# Redesigning a Minibinder Against a Bacterial Peroxiredoxin

The target is a bacterial peroxiredoxin, and the binder is a 65-residue minibinder.

Target sequence: MKVTVTWHGDRRFVGRGPSGVPVLINFGPGETAAGPPAGPAADEDGTRAAGPSPVELLLIATGACTGLDVVSILQKKRVAFSGLEIEVGGWRAPDHPRYFTRLEVVYRLKAPPGARPGPEHALEHAARLSMERYCSVGCSLRADKSWRCEVVPEDPPAT

Starting binder sequence: DYEFLKNFSKAEKEILKQILEAEIDAFVEMILQLMKQGDSEKAKKIIDIYYDYIDELNYIIDLLN

Structure prediction before any mutation:
Amino acid sequence: MKVTVTWHGDRRFVGRGPSGVPVLINFGPGETAAGPPAGPAADEDGTRAAGPSPVELLLIATGACTGLDVVSILQKKRVAFSGLEIEVGGWRAPDHPRYFTRLEVVYRLKAPPGARPGPEHALEHAARLSMERYCSVGCSLRADKSWRCEVVPEDPPAT
Amino acid sequence: DYEFLKNFSKAEKEILKQILEAEIDAFVEMILQLMKQGDSEKAKKIIDIYYDYIDELNYIIDLLN
């Protein structure tokens, strides 16, 4: 697999792989690949587009990779869930190259209340399989990796 | 027919649930290994059998709740 990363001035880069979808790197809010923003950045709740830093993108890729594994494994286990949120924390070496020395991954599964005890066990097993055997992005990083799981009740119905 | 499960204590049911969950874990791991070997028709048939076992184990677990 091959990707192309093109410099767009200053600290900005655009990455493209086989998908053809551009990834903006170090772009500020409202900036485009063609240059600085022409007007004020949109300020709608989380709809504004900006490009992450390279190290931020590495953490996002880790979370997405293990998330794909966990969803697939939970579906194979026939576990009911309505949501999955993954938090990835990274700690960096104090000196260059400031590589990640430690990663912490937190899985938060939204599951129906009163489900069989399996959601907690199932999530734990899925996370372990991903982090130890199947997550290619996580396995590619030399950082010490730890993870933990939480099962969060689905929101109650509106009264 | 799982009528005999009604005679299990709360503690016995909990132990059985743990055993059945471990069996589901094992079947899922076997499915994942078969999927790494590719999409042969033989592998697909075995995977379908393993899903049938997972569905039955989940049914038994639900009866123990």
């Amino acid at each position: 697999m091959k990707v192309t990363v093109t410099w767009h001035g200053d600290r900005r880069f655009v990455g493209r792989g086989p998908s053809g979808v551009p990834v903006l790197i170090n772009f500020g809010p409202g900036e485009t690949a063609a240059g600085p923003p022409a007007g004020p950045a949109a300020d709608e709740d989380g709809t504004r587009a900006a490009g992450p830093s390279p190290v931020e993108l590495l953490l996002i890729a880790t979370g997405a990779c293990t998330g794909l594994d966990v969803v697939s494994i939970l579906q194979k286990k026939r576990v009911a869930f309505s949501g999955l949120e993954i938090e990835v924390g990274g700690w960096r070496a104090p000196d260059h190259p400031r590589y990640f020395t430690r990663l912490e991954v937190v899985y938060r599964l939204k599951a129906p209340p009163g489900a069989r005890p399996g959601p907690e066990h199932a999530l734990e097993h899925a996370a372990r399989l991903s982090m130890e055997r199947y997550c290619s992005v996580g396995c590619s990083l030399r950082a010490d990796k730890s993870w933990r799981c939480e099962v969060v009740p689905e929101d109650p119905p509106a009264t | 027919d799982y009528e005999f499960l009604k005679n299990f204590s709360k503690a016995e049911k909990e132990i059985l649930k743990q055993i059945l969950e471990a069996e589901i874990d094992a079947f899922v791991e076997m499915i994942l290994q078969l999927m790494k070997q590719g999409d042969s028709e033989k592998a697909k048939k075995i995977i379908d059998i393993y899903y049938d076992y997972i569905d039955e184990l989940n049914y038994i677990i639900d009866l123990l709740n």

Every structure and every binding outcome below was computed, not measured in a laboratory.

## Step 1: E21L/Y51M

The starting design was the first baseline. Binder Glu21, on helix 2, hydrogen-bonded to the backbone of target Gly118 and lay against target His121. Binder Tyr51, on helix 3, rested on target Lys76 and Arg78. The swaps put leucine and methionine in their places.

The grip of the E21L/Y51M variant on the target was predicted to loosen greatly, so the baseline stayed as it was. The model found no dependable placement for this variant, so its new contacts cannot be read. One likely factor is that leucine cannot make the hydrogen bond Glu21 made, but the two swaps were not separated.

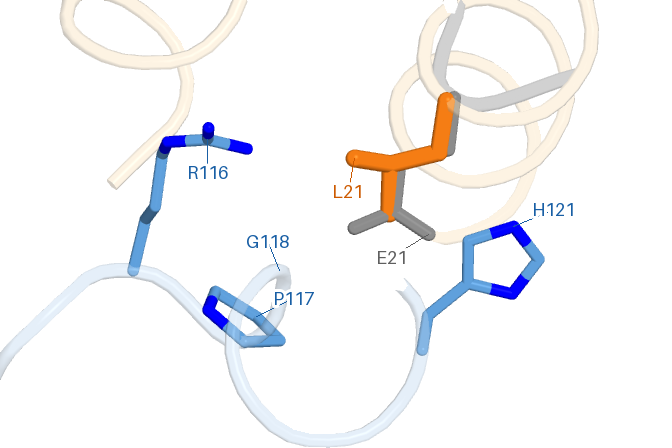
E21L, with the old side chain in gray, the new one in orange and target residues Arg116, Pro117, Gly118 and His121 in blue; the variant is laid onto the earlier design's pose. Throughout, dashed lines are the polar contacts of just the one model drawn; the text goes by what most predictions agree on, which may be fewer bonds.

## Step 2: L32F/N58Q

Binder Leu32, on helix 2, packed against target Ile73, Lys76 and Tyr134. Binder Asn58, on helix 3, hydrogen-bonded to the backbone of target Lys77 and to target Arg116. L32F brought in a bulky aromatic ring, while N58Q lengthened the side chain but kept its amide.

With L32F/N58Q in place, the binder was predicted to underperform the baseline by a wide margin, and neither swap was kept. Again the model gave no trustworthy pose. Both new side chains are larger than the old ones, so poor fit is a plausible cause, though the contacts cannot confirm it.

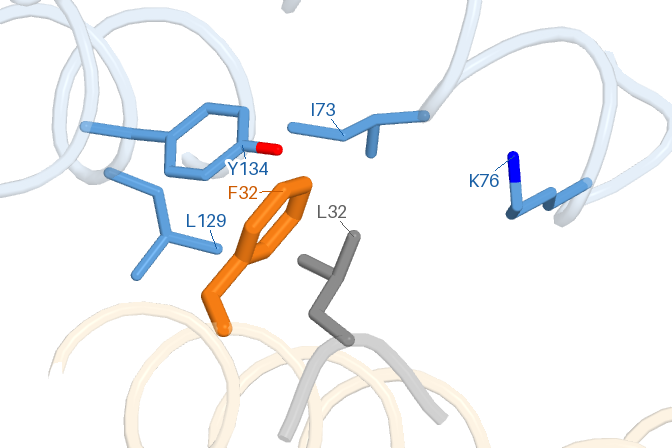
L32F beside target residues Ile73, Lys76, Leu129 and Tyr134.

## Step 3: K17F/Q33E

Both positions are on helix 2. Binder Lys17 made only a marginal contact with target Pro117, and binder Gln33 had no steady partner. The swaps introduced an aromatic ring at 17 and a negative charge at 33.

Following K17F/Q33E, the binder was predicted to bind the target much more tightly, and both swaps joined the baseline. Phe17 now packed on target Arg116, and Glu33 formed a salt bridge with target Arg133. Binder Glu14 and Glu21 also gained salt bridges with Arg116. The likely reason is better charge matching to the target's arginines, but the swaps' separate shares are unknown.

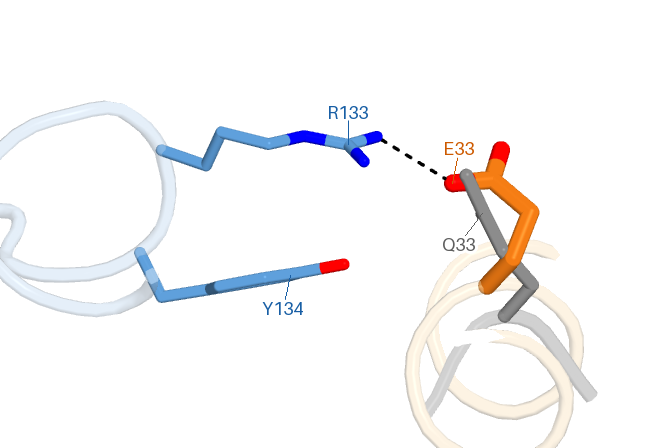
Q33E beside target residues Arg133 and Tyr134.

## Step 4: L32M/M35E/K36M

These three positions are also on helix 2. Leu32 still packed on target Ile73, Lys76 and Tyr134. Binder Met35 had only a faint contact with Lys76. Binder Lys36 packed on Tyr134 but sat near Arg133, which carries the same positive charge.

Taken together, L32M/M35E/K36M appeared in the predictions to favor binding, and all three swaps were carried forward. Met32 kept all of Leu32's contacts, Glu35 formed a salt bridge with Lys76, and Met36 still packed on Tyr134. A new attraction at 35 and a repulsion removed at 36 would both be expected to help, though the trio was only tested as a group.

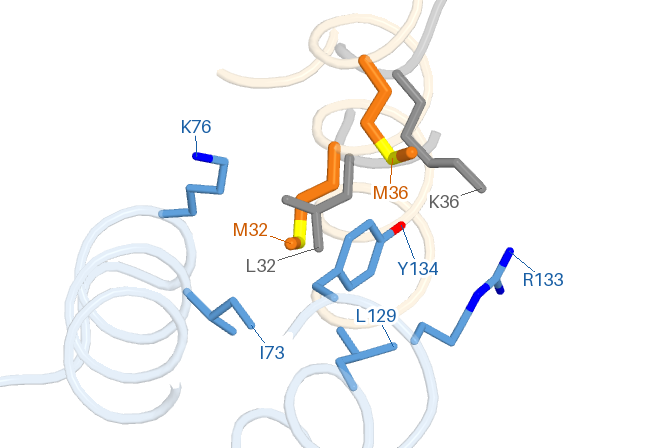
L32M and K36M beside target residues Ile73, Lys76, Leu129, Arg133 and Tyr134.

## Step 5: A26T/Y51Q

Binder Ala26, on helix 2, had no steady target contact. Tyr51, on helix 3, still packed on target Lys76 and Arg78. The swaps placed a small polar residue at 26 and a flexible amide at 51.

The grip of the A26T/Y51Q variant was predicted to tighten, and both swaps entered the baseline. Thr26 still touched nothing steadily. Gln51 hydrogen-bonded to the backbone of Lys76 and kept its packing on Arg78, while binder Val28 lost its contact with target Lys77. The new hydrogen bond is the clearest candidate for the gain, but an effect of A26T cannot be excluded.

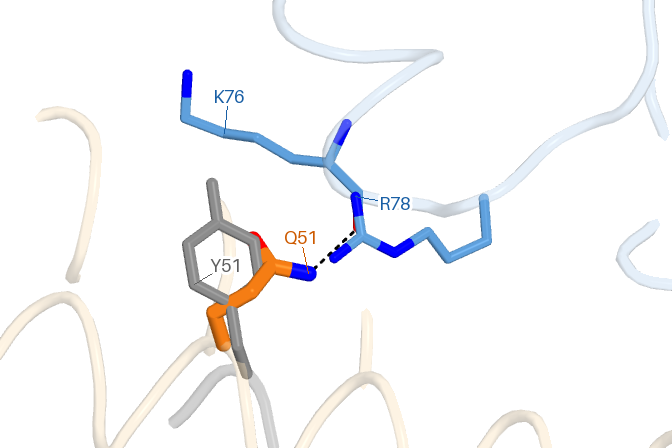
Y51Q beside target residues Lys76 and Arg78.

## Step 6: F17K/M32D

F17K restored the original lysine where Phe17 packed on target Arg116. M32D put a charged side chain where Met32 packed on Ile73, Lys76 and Tyr134.

With F17K/M32D in place, the binder was predicted to fall far short of the baseline, which did not change. Lys17 had no steady contact, and the Glu14 and Glu21 salt bridges with Arg116 disappeared. Asp32 did gain a salt bridge with Lys76 and a hydrogen bond to Tyr134, but it lost the contact with Ile73. A charged group is probably a poor substitute for a greasy one beside isoleucine.

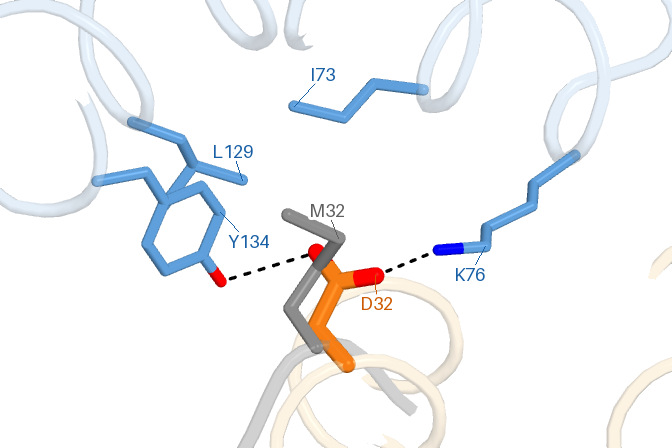
M32D beside target residues Ile73, Lys76, Leu129 and Tyr134.

## Step 7: E29Q/E33D

Binder Glu29, on helix 2, hydrogen-bonded to target His125 and packed on His125 and Leu129. Glu33 held a salt bridge with Arg133 and a hydrogen bond to Tyr134. E29Q removed a charge, and E33D shortened an acid.

Following E29Q/E33D, the binder was predicted to bind the target less tightly, and the swaps were dropped. Asp33 kept both of Glu33's interactions, whereas Gln29 kept only the packing on Leu129. The lost contact with His125 is therefore the likelier cause, though the pair was not split.

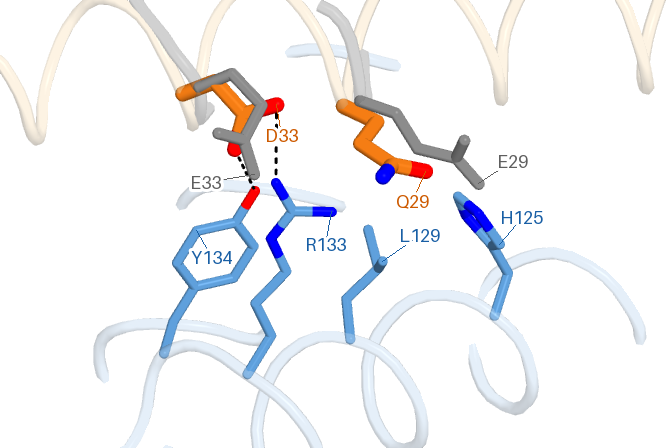
E29Q and E33D beside target residues His125, Leu129, Arg133 and Tyr134.

## Step 8: E21F/L63I

By now Glu21 formed a salt bridge with target Arg116, packed on Pro117 and hydrogen-bonded to the backbone of Gly118. Binder Leu63, on helix 3, had no steady target contact.

Taken together, E21F/L63I appeared binding-neutral in the predictions, and the baseline was retained. Phe21 packed on Pro117, Gly118 and His121, but the salt bridges from positions 14 and 21 to Arg116 were gone. Ile63 still touched nothing steadily. Broader aromatic packing may have offset the lost charge pairing.

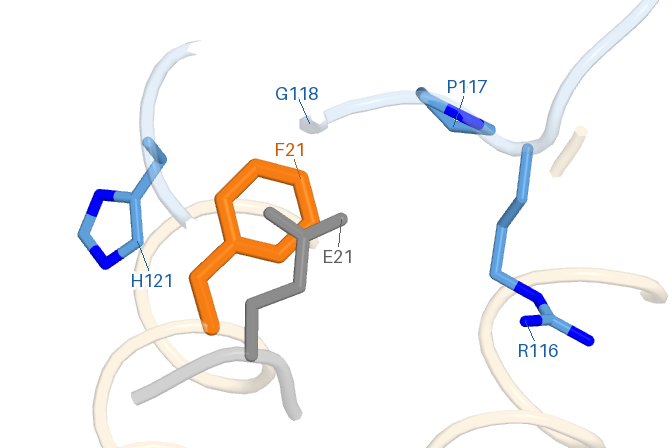
E21F, from the E21F/L63I variant, beside target residues Arg116, Pro117, Gly118 and His121.

## Step 9: E21F/Y53R

The same swap at 21 was paired with one at binder Tyr53, a helix 3 residue without a steady target contact.

The grip of the E21F/Y53R variant was predicted neither to tighten nor to loosen, and the baseline stood. Phe21 made the same contacts as in the previous step, again without the Arg116 salt bridges, and Arg53 found no steady partner. The same trade of charge pairing for packing would explain this result too.

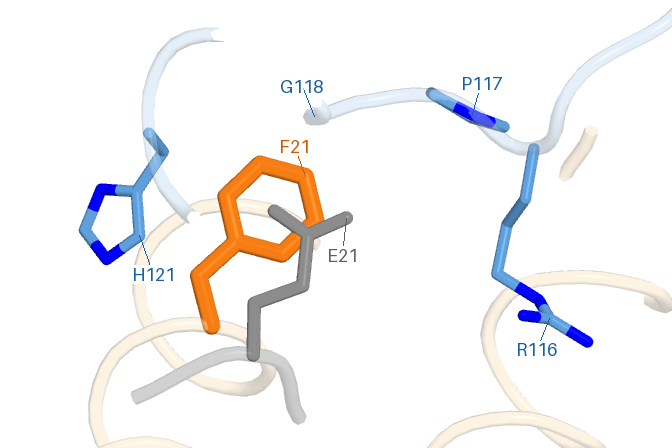
E21F, from the E21F/Y53R variant, beside target residues Arg116, Pro117, Gly118 and His121.

## Step 10: D25S/E29R/N58Y

Binder Asp25, on helix 2, formed a salt bridge with target Lys77, hydrogen-bonded to His121 and packed on His121 and His125. Glu29 contacted His125 and Leu129. Asn58 hydrogen-bonded to the backbone of Lys77 and packed on Arg78.

With D25S/E29R/N58Y in place, the binder was predicted to underperform the baseline severely, and nothing was kept. The model reached no reliable pose. Serine cannot replace Asp25's charge, which may have contributed, but three simultaneous swaps leave the cause open.

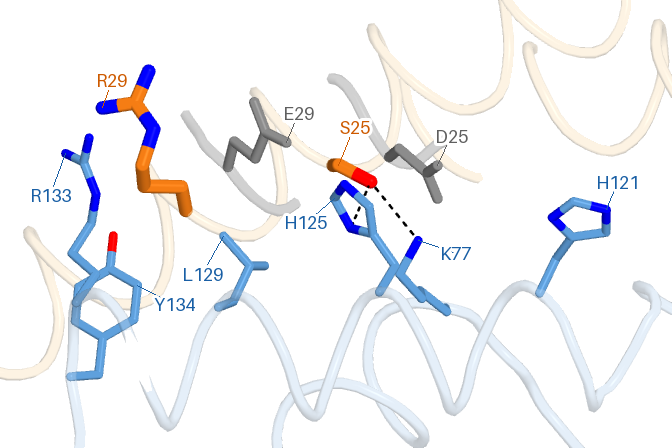
D25S and E29R beside target residues Lys77, His121, His125, Leu129, Arg133 and Tyr134.

## Step 11: F17I/M36R

Phe17 packed on target Arg116, and Met36 on Tyr134. F17I exchanged the ring for a smaller aliphatic group, and M36R brought back a positive charge.

Following F17I/M36R, the binder was predicted to bind less tightly, so the baseline was unchanged. Ile17 had no steady contact, and the Glu14 and Glu21 salt bridges with Arg116 were lost. Arg36 still packed on Tyr134. The loss of contacts around Arg116 is the most visible explanation.

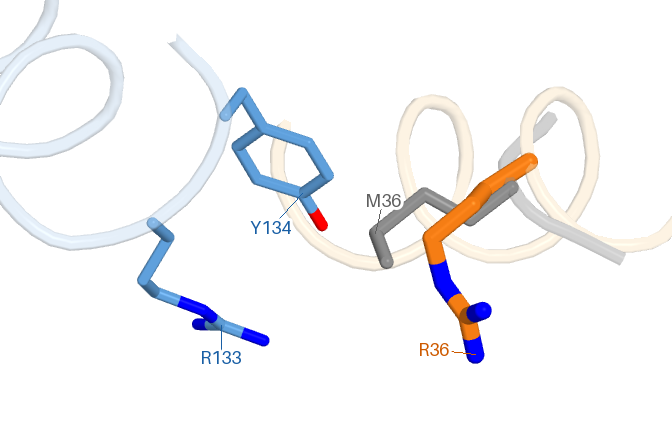
M36R beside target residues Arg133 and Tyr134.

## Step 12: D25Q/N65Q

Asp25 still had its salt bridge with Lys77 and its contacts with both histidines. Binder Asn65, in the terminal loop, packed on Arg116.

Taken together, D25Q/N65Q appeared strongly to disfavor binding in the predictions, and neither swap was adopted. Gln25 kept only its packing on His125, while Gln65 still packed on Arg116. Losing the charge that paired with Lys77 is the likely main cost.

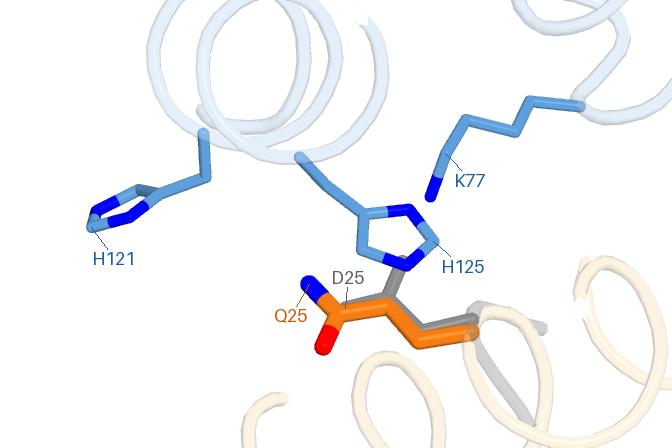
D25Q beside target residues Lys77, His121 and His125.

## Step 13: D25E/E29R

D25E kept the acid at 25 but lengthened it. E29R reversed the charge at 29, where Glu29 contacted His125 and Leu129.

The grip of the D25E/E29R variant was predicted to loosen greatly, and the baseline remained. Glu25 kept the Lys77 salt bridge and the His125 packing but lost His121. Arg29 lost Glu29's contacts and sat near target Arg133, so repulsion between like charges probably hurt.

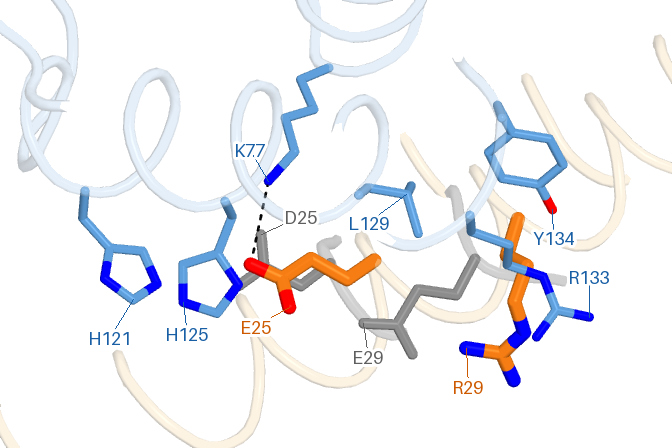
D25E and E29R beside target residues Lys77, His121, His125, Leu129, Arg133 and Tyr134.

## Step 14: F17K/M32A/Q51Y

Phe17 packed on Arg116, Met32 on Ile73, Lys76 and Tyr134, and Gln51 bonded to the Lys76 backbone and packed on Arg78. Two swaps restored starting residues, and M32A cut a side chain short.

With F17K/M32A/Q51Y in place, the binder was predicted to trail the baseline by a wide margin, and all three were discarded. Lys17 lost its steady contact, Ala32 reached only Tyr134, and Tyr51 packed on Lys76 and Arg78 without the hydrogen bond. Alanine is probably too small to fill Met32's place, but the shares are inseparable.

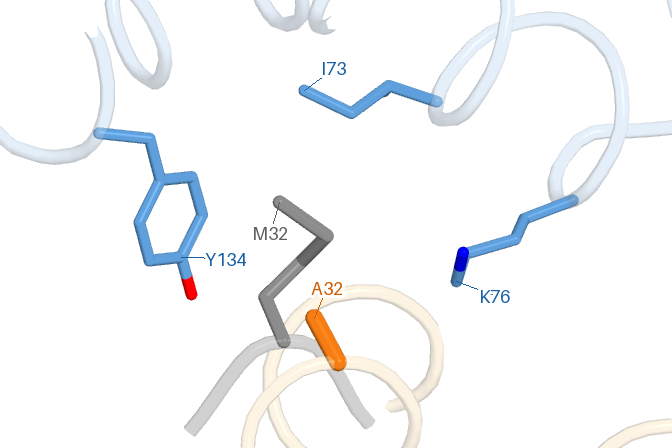
M32A beside target residues Ile73, Lys76 and Tyr134.

## Step 15: F17L/D25N

F17L replaced the ring on Arg116 with a branched aliphatic group. D25N removed the charge facing Lys77 while nearly preserving size.

Following F17L/D25N, the binder was predicted to bind less tightly, and the baseline held. Leu17 packed on Pro117 instead of Arg116. Asn25 hydrogen-bonded to Lys77 and packed on His125, but lost His121. A neutral amide likely holds a lysine less strongly than an acid does.

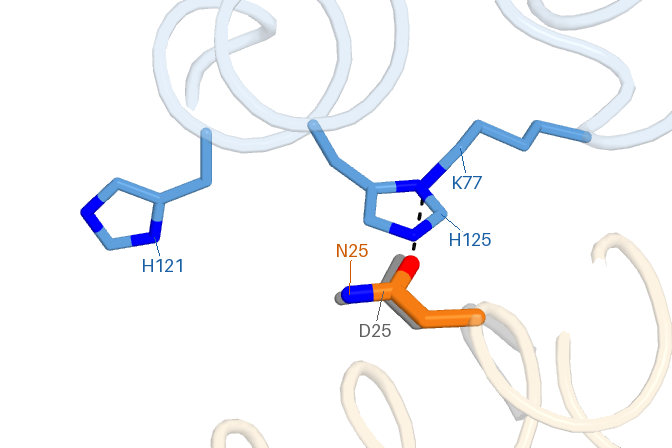
D25N beside target residues Lys77, His121 and His125.

## Step 16: E21R/M32D

E21R reversed the charge that paired with target Arg116, and M32D again put an acid in Met32's place.

Taken together, E21R/M32D appeared in the predictions to disfavor binding strongly, and neither was kept. Arg21 packed on Pro117 and His121 but lost the salt bridge and the Gly118 hydrogen bond. Asp32 again bonded to Lys76 and Tyr134 without touching Ile73. An arginine cannot pair with Arg116 as an acid can, which may have added to the cost at 32.

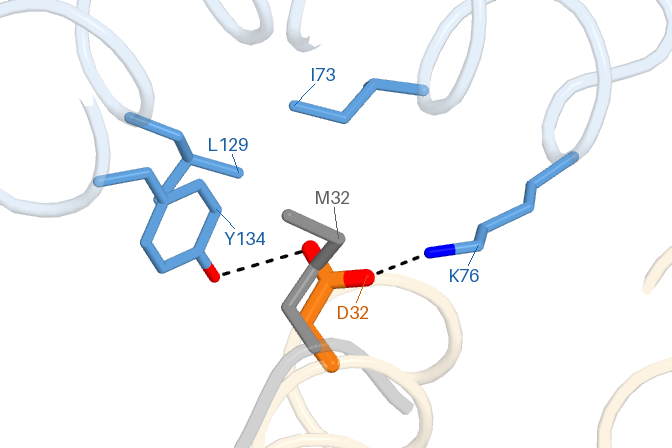
M32D, from the E21R/M32D variant, beside target residues Ile73, Lys76, Leu129 and Tyr134.

## The overall best design

The best design was the baseline set at Step 5, carrying K17F, A26T, L32M, Q33E, M35E, K36M and Y51Q. It was predicted to bind far better than the starting design.

Final binder sequence: DYEFLKNFSKAEKEILFQILEAEIDTFVEMIMELEMQGDSEKAKKIIDIYQDYIDELNYIIDLLN

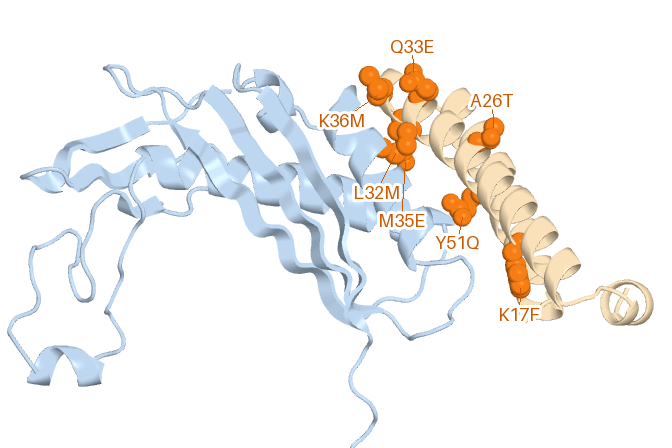
The whole final complex, with the target in pale blue, the binder in pale orange and the side chains that differ from the start shown as orange spheres.

## What this target wants from a binder

The predictions favor a helix 2 that carries most of the interface, supported by helix 3. The target surface is rich in lysine and arginine, so well-placed acids matter. Asp25 faces Lys77 and the histidines, and every replacement tried there (serine, glutamine, glutamate, asparagine) came in a weaker variant, though always with a partner swap. Glu33 and Glu35 pair with Arg133 and Lys76. Glu29 suits His125 and Leu129; glutamine or arginine there accompanied losses.

Position 32 wants a flexible, mid-sized greasy side chain against Ile73, Lys76 and Tyr134. Methionine did best, while variants with phenylalanine, alanine or aspartate fared far worse. At 17, phenylalanine against Arg116 was favored over lysine, isoleucine and leucine, again judging from combined swaps. Position 21 is more tolerant: glutamate and phenylalanine looked equivalent, but variants with leucine or arginine did poorly. Methionine at 36 packs on Tyr134 without bringing a positive charge close to Arg133.

On helix 3, glutamine at 51 and asparagine at 58 hydrogen-bond to the target's backbone, and larger replacements at 58 appeared only in much weaker variants. The predictions advise against adding positive charge near Arg116 or Arg133, and against trading the greasy contact at Ile73 for a new salt bridge.